# Tuning an antibody against Yarrowia LSm6

The target is U6 snRNA-associated Sm-like protein LSm6, from an unclassified Yarrowia.

Target sequence: MSSTDKVRYDPSSFLGEISGKKVNVRVSTGTTFSGVLQSVDGYMSIVLENAEELVDDKVVGIYDDDVFIRGNNVLYVAAADK

Starting antibody Fv, with heavy (HC) and light (LC) chains each numbered sequentially: VH: EVQLVESGGGLVQPGGSLRLSCAASEFTFSLYMMSWVRQAPGKGLEWVSVIFGGKSKKYADSVKGRFTISRDNSKNTLYLQMNSLRAEDTGVYYCARLINFFIEYWGQGTLVTVSS VL: DIQMTQSPSSLSASVGDRVTITCQASQDISDYLNWYQQKPGKAPKLLIFDASNLHTGVPSRFSASGSGTDFTFTISSLQPEDIATYYCHQSKSFPWTFGQGTRLEIK

The predicted pose of the binder on its target:
């Protein structure tokens, strides 16, 4: 098992730059959440505001409350600037 | 090995103020979301506040506008500024380290007593 | 807000007994449900996270299951050191809420 496969993110360096912006979060279940990045920690635990759930770029869910995404389910986070 | 040590509790009159501190050690403090949870004497647990990666904060309605959570990552310290204290704020205040939105570790608590 | 209701509020059992505590959420919380143990005079301690996962160092006699709104916590063979109050905690949304607690005593 390679130690490089377990690198943790520093929220002050990478994800801190996109905090407050719309992001796409791909999760291990195969869906994507698109919403405003409220917060993230060093273990990729994510809080999204105004989130939509997407499957194949099609909205399948809309969330009025904050959406919590556990870090162990996150595959990647990317800016959603269109 | 993770240590969370709260301090700053005490006896205070209604309307008064206290500042709680939680000194963290044996882990990289800046990587964790942190929270305060309180427990009135003989009662259950009540979430008070959470601070995310240094920007975002959330508060229970019962303390919103009166309490301010903050952190100093250079000092590995979490704070809770408590203003306009009321009798119902009496309790033990626990510092909490979060992972995946659950509380992995708790401090031993500091007692706040609000009475005349 | 999501209300969490534990049952029973208290119970008394003998060493070796199987003990079951339930927790019900007022709305669907998926598996964002955690269990804490608080021994008298001590801070709470995490036992189970995300409905069913045993935290590191927790004895295997502790287990839990459930999803959605109905959750169960079990001690398979009660030990004297298990005297405590047990709390469920929903971590699905703010404000986080806890069950009222279940006080467990040994006969």
């Amino acid at each position: 098992m390679s130690s490089t496969d377990k690198v943790r993110y520093d929220p002050s360096s990478f994800l801190g730059e996109i905090s407050g912006k719309k992001v796409n979060v791909r999760v291990s279940t195969g869906t994507t959440f698109s919403g405003v990045l409220q917060s993230v920690d060093g273990y990729m635990s994510i809080v999204l505001e105004n989130a939509e759930e997407l499957v194949d770029d099609k909205v399948v869910g809309i969330y009025d409350d904050d959406v919590f995404i556990r870090g162990n389910n996150v595959l990647y986070v990317a800016a959603a600037d269109k | 090995e993770v240590q969370l040590v709260e301090s700053g509790g005490g006896l205070v009159q209604p309307g008064g103020s206290l500042r709680l501190s939680c000194a963290a050690s044996e882990f990289t403090f800046s990587l964790y979301m942190m929270s305060w949870v309180r427990q009135a004497p003989g009662k259950g647990l009540e979430w008070v506040s959470v601070i995310f990666g240094g920007k975002s904060k959330k508060y229970a309605d019962s303390v919103k506008g009166r309490f301010t959570i903050s952190r100093d990552n250079s000092k590995n310290t979490l704070y809770l500024q408590m203003n306009s204290l009321r009798a119902e704020d009496t309790g033990v205040y626990y510092c909490a380290r979060l992972i995946n939105f659950f509380i992995e570790y708790w401090g031993q608590g500091t007692l706040v007593t609000v009475s005349s | 807000d999501i209300q969490m209701t534990q049952s029973p509020s208290s119970l008394s059992a003998s060493v070796g007994d199987r003990v079951t505590i339930t927790c019900q959420a007022s709305q669907d919380i998926s598996d964002y449900l955690n269990w804490y143990q608080q021994k008298p005079g001590k801070a709470p301690k995490l036992l189970i996270f995300d409905a069913s996962n045993l935290h590191t160092g927790v004895p295997s006699r502790f287990s839990a299951s459930g999803s959605g709104t109905d959750f169960t916590f079990t001690i398979s063979s009660l030990q004297p050191e298990d005297i405590a109050t047990y709390y469920c905690h929903q971590s699905k949304s703010f404000p986080w809420t806890f069950g009222q607690g279940t006080r467990l005593e040994i006969k």

All structures and effects on binding here come from computational prediction, not from measurement.

## Trial 1: LC S91R

Q: Does LC S91R make the antibody a weaker binder?

A: Yes, it is predicted to be weaker. Ser91, in CDR-L3, only grazes target Phe68, and with arginine there the model finds no reliable binding pose. A long, charged side chain may be hard to accommodate here. The starting design remains the incumbent, our best so far.

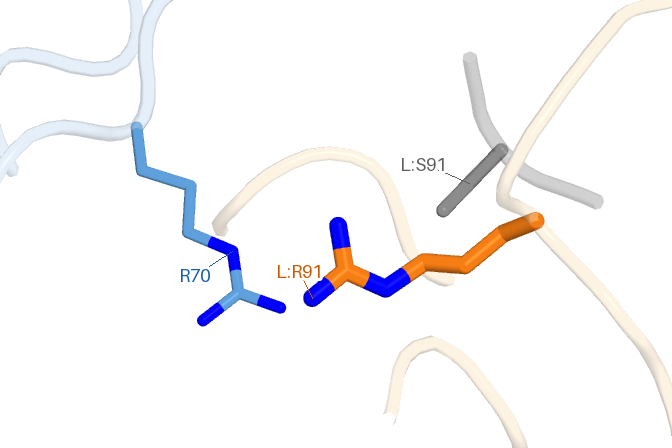
LC S91R near target Arg70, with the old side chain in gray, the new one in orange and the target in blue. The close-ups each come from a single predicted structure, whose polar contacts are dashed; the text follows the consensus of the predictions, so the two can differ.

## Trial 2: HC F101I

Q: Does HC F101I strengthen the antibody's hold on the target?

A: No, predicted binding gets weaker. Phe101, in CDR-H3, rests against target Ser45, Ile46, Val47 and Phe68, a largely hydrophobic patch of strand residues. The isoleucine variant has no dependable pose, suggesting that a branched aliphatic group cannot cover this patch as a flat ring does.

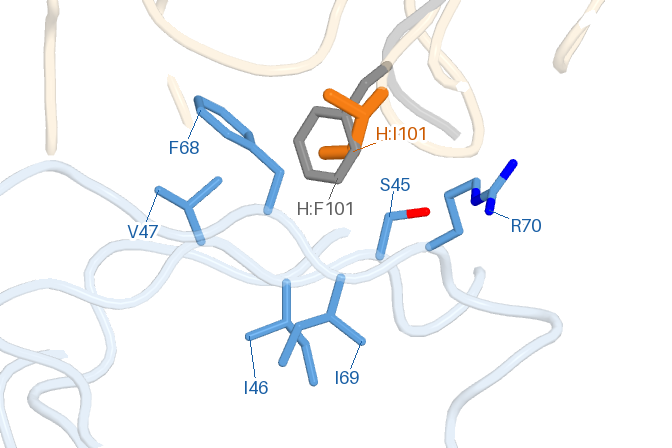
HC F101I with target Ser45, Ile46, Val47 and Phe68.

## Trial 3: HC F52V

Q: If the antibody carried HC F52V, would binding get stronger?

A: No, it is expected to stay about the same. Phe52, in CDR-H2, lies against target Ser39 and Val47. Valine keeps Ser39 and trades Val47 for Val40 and Asp41, while HC Phe101 picks up target Ile69. The gains and losses seem to cancel, and the incumbent stays.

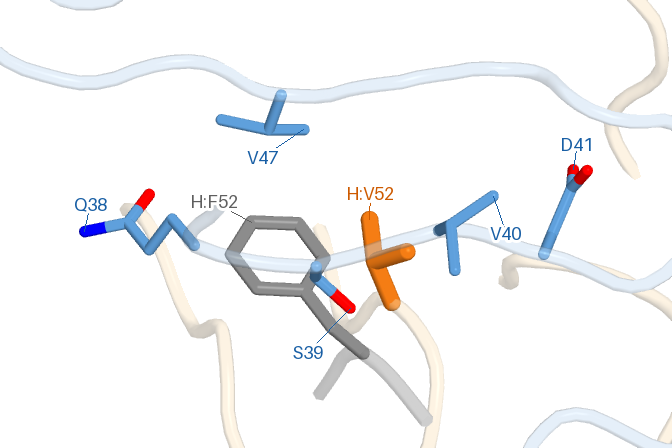
HC F52V with target Ser39, Val40, Asp41 and Val47.

## Trial 4: HC K58N

Q: Is HC K58N likely to gain or lose affinity?

A: It is predicted to gain a great deal. Lys58, in CDR-H2, forms a salt bridge with target Asp66, whereas asparagine makes no lasting contact. The gains come elsewhere: HC Phe52 reaches target Val40, HC Ser56 hydrogen-bonds to target Ser39, and HC Asn100 bonds to the backbone of target Asn72.

Exposed salt bridges often contribute little, and giving this one up may let the loops settle more snugly. This variant becomes the incumbent.

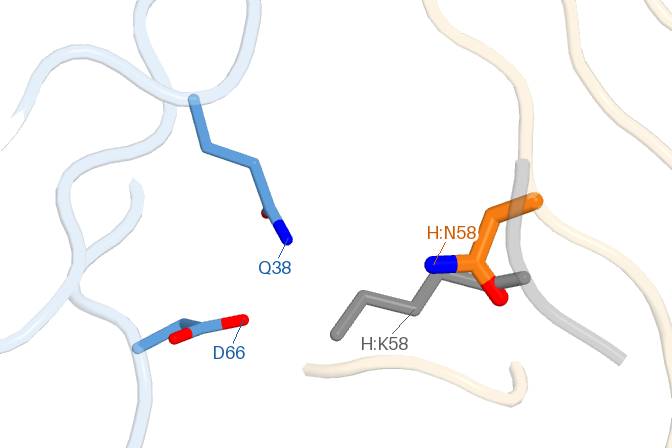
HC K58N with target Gln38 and Asp66.

## Trial 5: HC Y32W

Q: Does HC Y32W weaken or strengthen the association?

A: It strengthens it in the model. Tyr32, in CDR-H1, stacks against and hydrogen-bonds to Tyr43 in a target loop. Tryptophan does both too, with a broader ring system. HC Gly54 gains a backbone-to-backbone hydrogen bond with target Val40, and framework HC Asn73 bonds to target Ser12, although HC Asn100 loses a hydrogen bond to target Ser45.

The larger ring may adjust how the heavy chain sits. The incumbent now carries HC K58N+Y32W.

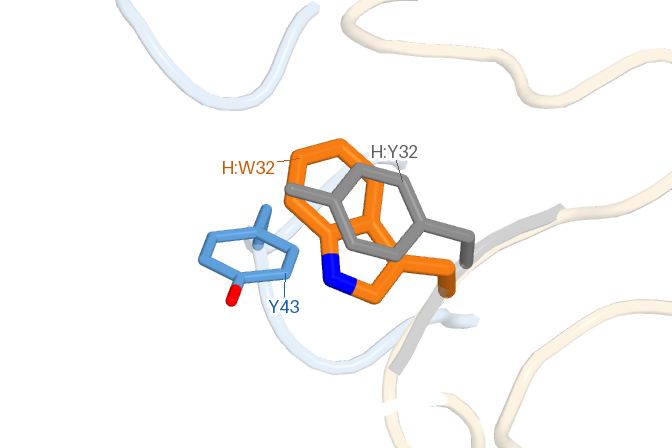
HC Y32W beside target Tyr43.

## Trial 6: HC M33Y

Q: Would you keep HC M33Y or drop it?

A: Drop it, since predicted binding suffers. Met33, in CDR-H1, leans on target Asp41. Tyrosine packs against and hydrogen-bonds to target Ser39, Val40, Asp41 and Ser45, but the pose shifts.

Despite some other new contacts, HC Trp32 loses its hydrogen bond to target Tyr43, and HC Leu31 and Phe52 lose packing on target Gly42 and Val40, respectively. The bulky ring apparently makes its own contacts at its neighbors' expense.

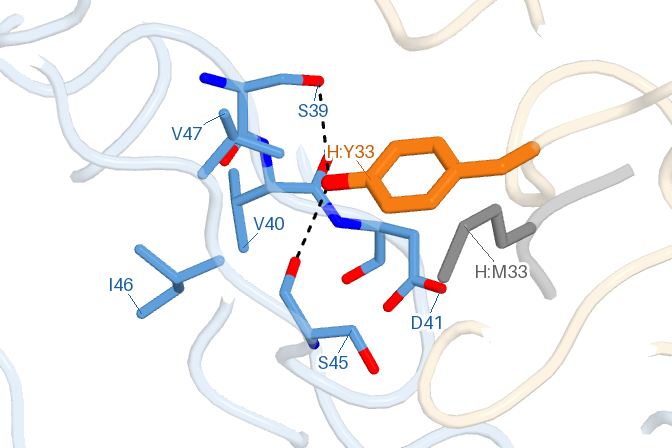
HC M33Y with target Ser39, Val40, Asp41 and Ser45.

## Trial 7: LC S91D

Q: Might LC S91D make this a weaker binder?

A: Yes, much weaker by prediction. Serine's slight touch on target Phe68 gives way to a variant with no trustworthy pose. That touch explains little, but since both charges fare poorly, the position probably favors something small and neutral.

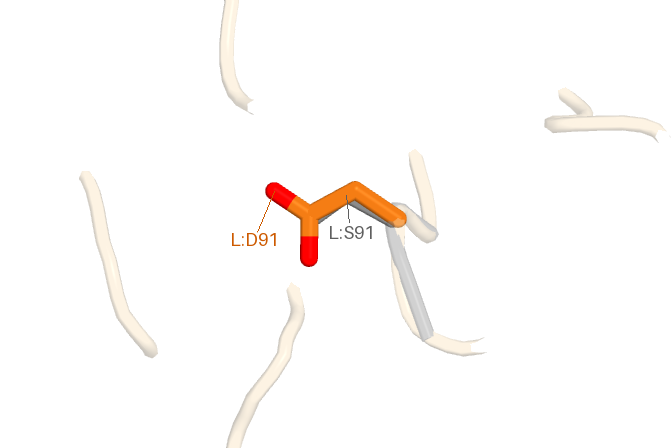
LC S91D laid onto the earlier design's pose, with no target residue close enough to draw.

## Trial 8: HC I99A

Q: Does HC I99A tighten the grip on the target?

A: No, modelled binding falls sharply. Ile99, in CDR-H3, presses against target Tyr43, the ring that HC Trp32 also engages. With alanine, no convincing pose emerges. A lone methyl group likely leaves that ring poorly supported.

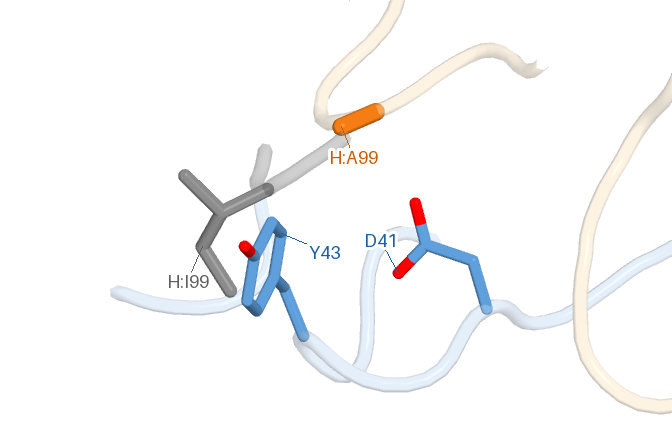
HC I99A with target Asp41 and Tyr43.

## Trial 9: HC N58Y

Q: With HC N58Y, would binding get stronger?

A: No, it is expected to weaken greatly. Asn58 has no persistent target contact, yet the tyrosine variant cannot be placed reliably. Lost contacts at this position cannot explain that. As asparagine also outperforms lysine, a compact side chain may simply fit best.

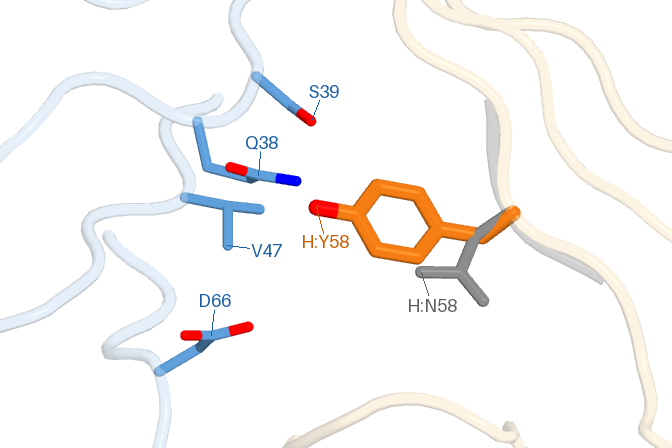
HC N58Y laid onto the earlier design's pose, near target Gln38, Ser39, Val47 and Asp66.

## Trial 10: HC N100G

Q: Should we expect HC N100G to gain or lose affinity?

A: Expect a large loss. Asn100, in CDR-H3, nestles against target Arg70 and Asn72 and hydrogen-bonds to the backbone of Gly71 and Asn72, while its own backbone bonds to target Ser45. The glycine variant has no well-defined pose. Glycine removes the side-chain amide and adds flexibility, and either could unsettle the loop.

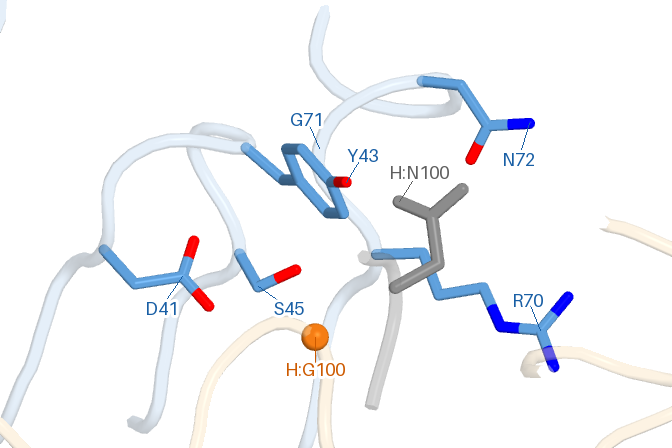
HC N100G with target Ser45, Arg70, Gly71 and Asn72.

## Trial 11: HC F101Q

Q: Does HC F101Q make the association weaker or stronger?

A: Far weaker, the model predicts. In the incumbent, Phe101 covers target Ser45, Ile46, Val47, Phe68, Ile69 and Arg70. Glutamine yields no dependable pose, plausibly because a flexible polar amide is a poor substitute for a ring on this mostly nonpolar surface.

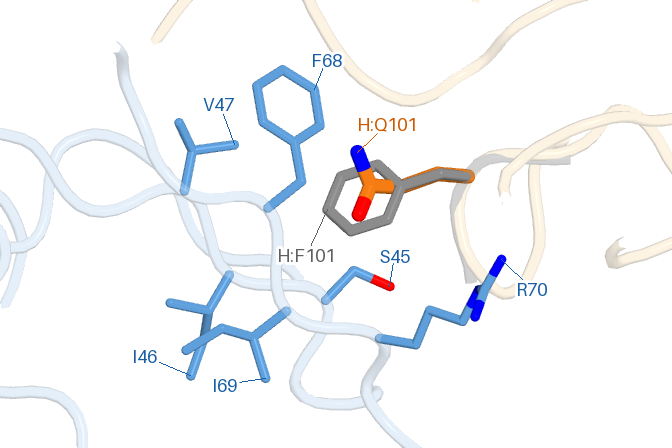
HC F101Q laid onto the earlier design's pose, with target Ser45, Ile46, Val47, Phe68, Ile69 and Arg70.

## Trial 12: HC S56K

Q: Is HC S56K one to keep or to drop?

A: Drop it, because computed binding suffers badly. Ser56, in CDR-H2, sits against target Ser39 and hydrogen-bonds to it. With lysine, the model settles on no clear pose. The long, charged side chain probably cannot reproduce such a short-range pairing.

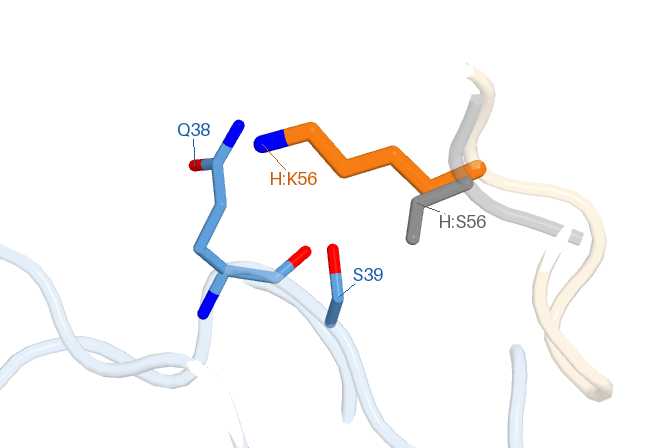
HC S56K laid onto the earlier design's pose, beside target Gln38 and Ser39.

## Trial 13: LC Y32K

Q: Would LC Y32K leave us with a weaker binder?

A: Yes, the prediction is for a far weaker one. LC Tyr32, in CDR-L1, lies against target Phe68 and Arg70 and hydrogen-bonds to the Phe68 backbone. The lysine variant has no credible pose. It gives up the ring and hydroxyl, and its positive charge may repel Arg70.

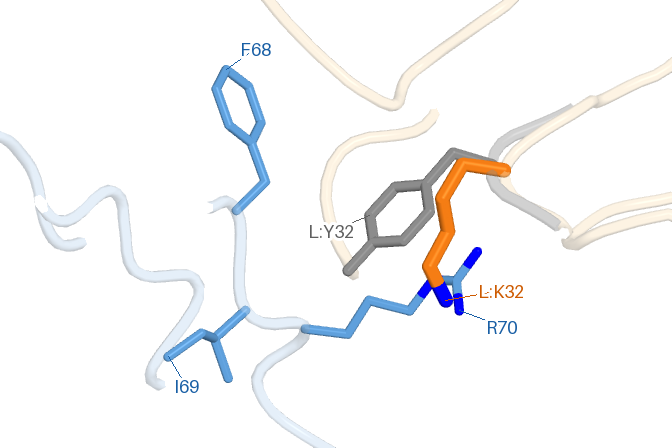
LC Y32K laid onto the earlier design's pose, with target Phe68, Ile69 and Arg70.

## Trial 14: HC F52L

Q: Does HC F52L strengthen the hold on the target?

A: No, predicted binding gets much weaker. Phe52 now spans target Ser39, Val40 and Val47, whereas leucine keeps only Ser39, adding a backbone hydrogen bond to it. The pose shifts, separating HC Leu31 from target Pro11 and breaking the hydrogen bonds from HC Trp32 to target Tyr43 and HC Gly54 to target Val40.

Valine is tolerated in the starting design, so a ring is not always required. Leucine's shape may fit poorly, or the incumbent's pose may depend more on phenylalanine.

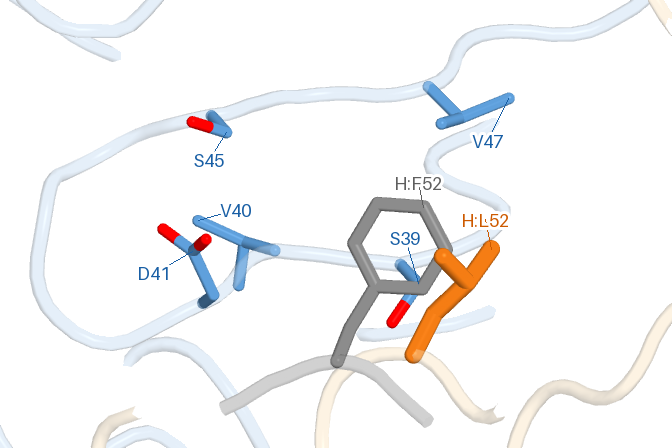
HC F52L with target Ser39, Val40 and Val47.

## Trial 15: HC G54T

Q: If the antibody carried HC G54T, would it bind more tightly?

A: No, it is predicted to bind far more weakly. Gly54, in CDR-H2, makes a backbone-to-backbone hydrogen bond with target Val40, and threonine leaves no reliable pose. A branched side chain may block this close approach or disfavor a backbone shape that glycine adopts easily.

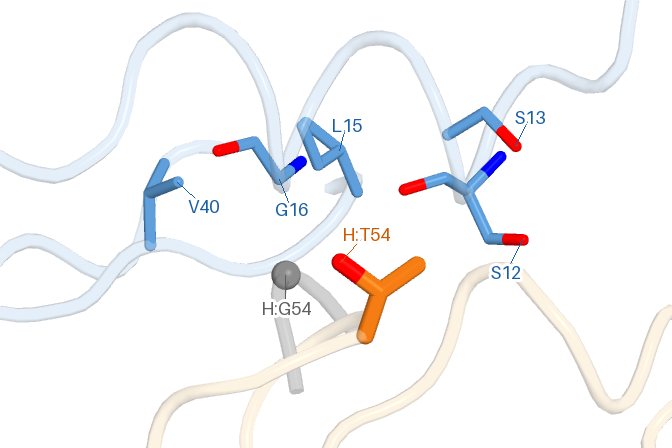
HC G54T laid onto the earlier design's pose, near target Ser12, Leu15, Gly16 and Val40.

## Trial 16: LC D50G

Q: Is LC D50G likely to raise or lower affinity?

A: It lowers predicted affinity steeply. Asp50, in CDR-L2, sits against target Arg70 and forms a salt bridge with it, while glycine only brushes that residue. Unlike the bridge removed in Trial 4, this one seems important, perhaps because LC Asp31, LC Tyr32 and HC Asn100 also converge on the same arginine.

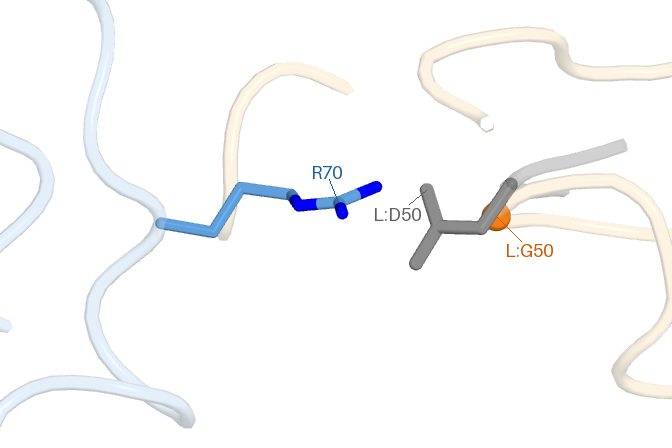
LC D50G beside target Arg70.

## Trial 17: HC F101L

Q: Does HC F101L weaken or strengthen the association?

A: It weakens it greatly in the model. Phe101 bridges the target's Ser45–Val47 and Phe68–Arg70 stretches, and with leucine no stable pose is identified. Taken with isoleucine and glutamine, this suggests that the site needs the ring's size and flatness as well as its hydrophobicity.

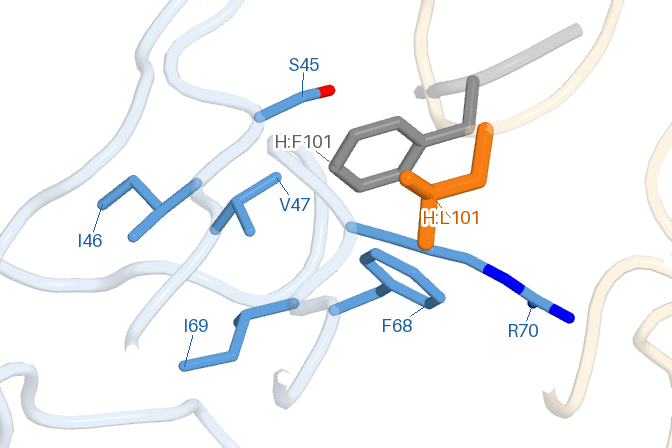
HC F101L with target Ser45, Ile46, Val47, Phe68, Ile69 and Arg70.

## What LSm6 wants from a binder

The best design is HC K58N+Y32W. It is predicted to bind far better than the starting antibody, though confidence in its modelled interface is only moderate.

Final sequences: VH: EVQLVESGGGLVQPGGSLRLSCAASEFTFSLWMMSWVRQAPGKGLEWVSVIFGGKSKNYADSVKGRFTISRDNSKNTLYLQMNSLRAEDTGVYYCARLINFFIEYWGQGTLVTVSS VL: DIQMTQSPSSLSASVGDRVTITCQASQDISDYLNWYQQKPGKAPKLLIFDASNLHTGVPSRFSASGSGTDFTFTISSLQPEDIATYYCHQSKSFPWTFGQGTRLEIK

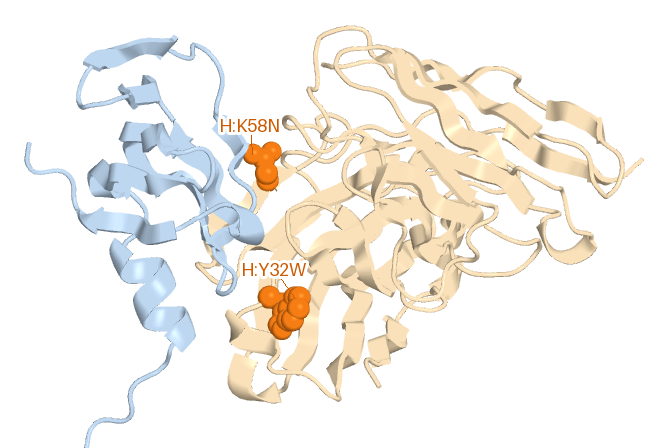
The final complex, with the target in pale blue, the antibody in pale orange and the HC K58N+Y32W side chains as orange spheres.

The predictions favor phenylalanine at HC 101 for the patch around target Ile46, Val47 and Phe68, and tryptophan at HC 32 with isoleucine at HC 99 for target Tyr43. Around target Arg70, they favor an acid at LC 50, tyrosine at LC 32 and asparagine at HC 100, which also reaches the neighboring target backbone. Along target Ser39–Asp41, they favor a close fit from HC Met33, Phe52, Gly54 and Ser56, with compact, neutral asparagine at HC 58.

They argue against charge at LC 91, lysine at HC 56 or LC 32, added bulk at HC 33, 54 or 58, and leucine at HC 52. They also disfavor trimming HC 99, HC 100 or LC 50, or replacing the ring at HC 101. Extra contacts at one residue can cost more than they gain if the surrounding fit shifts.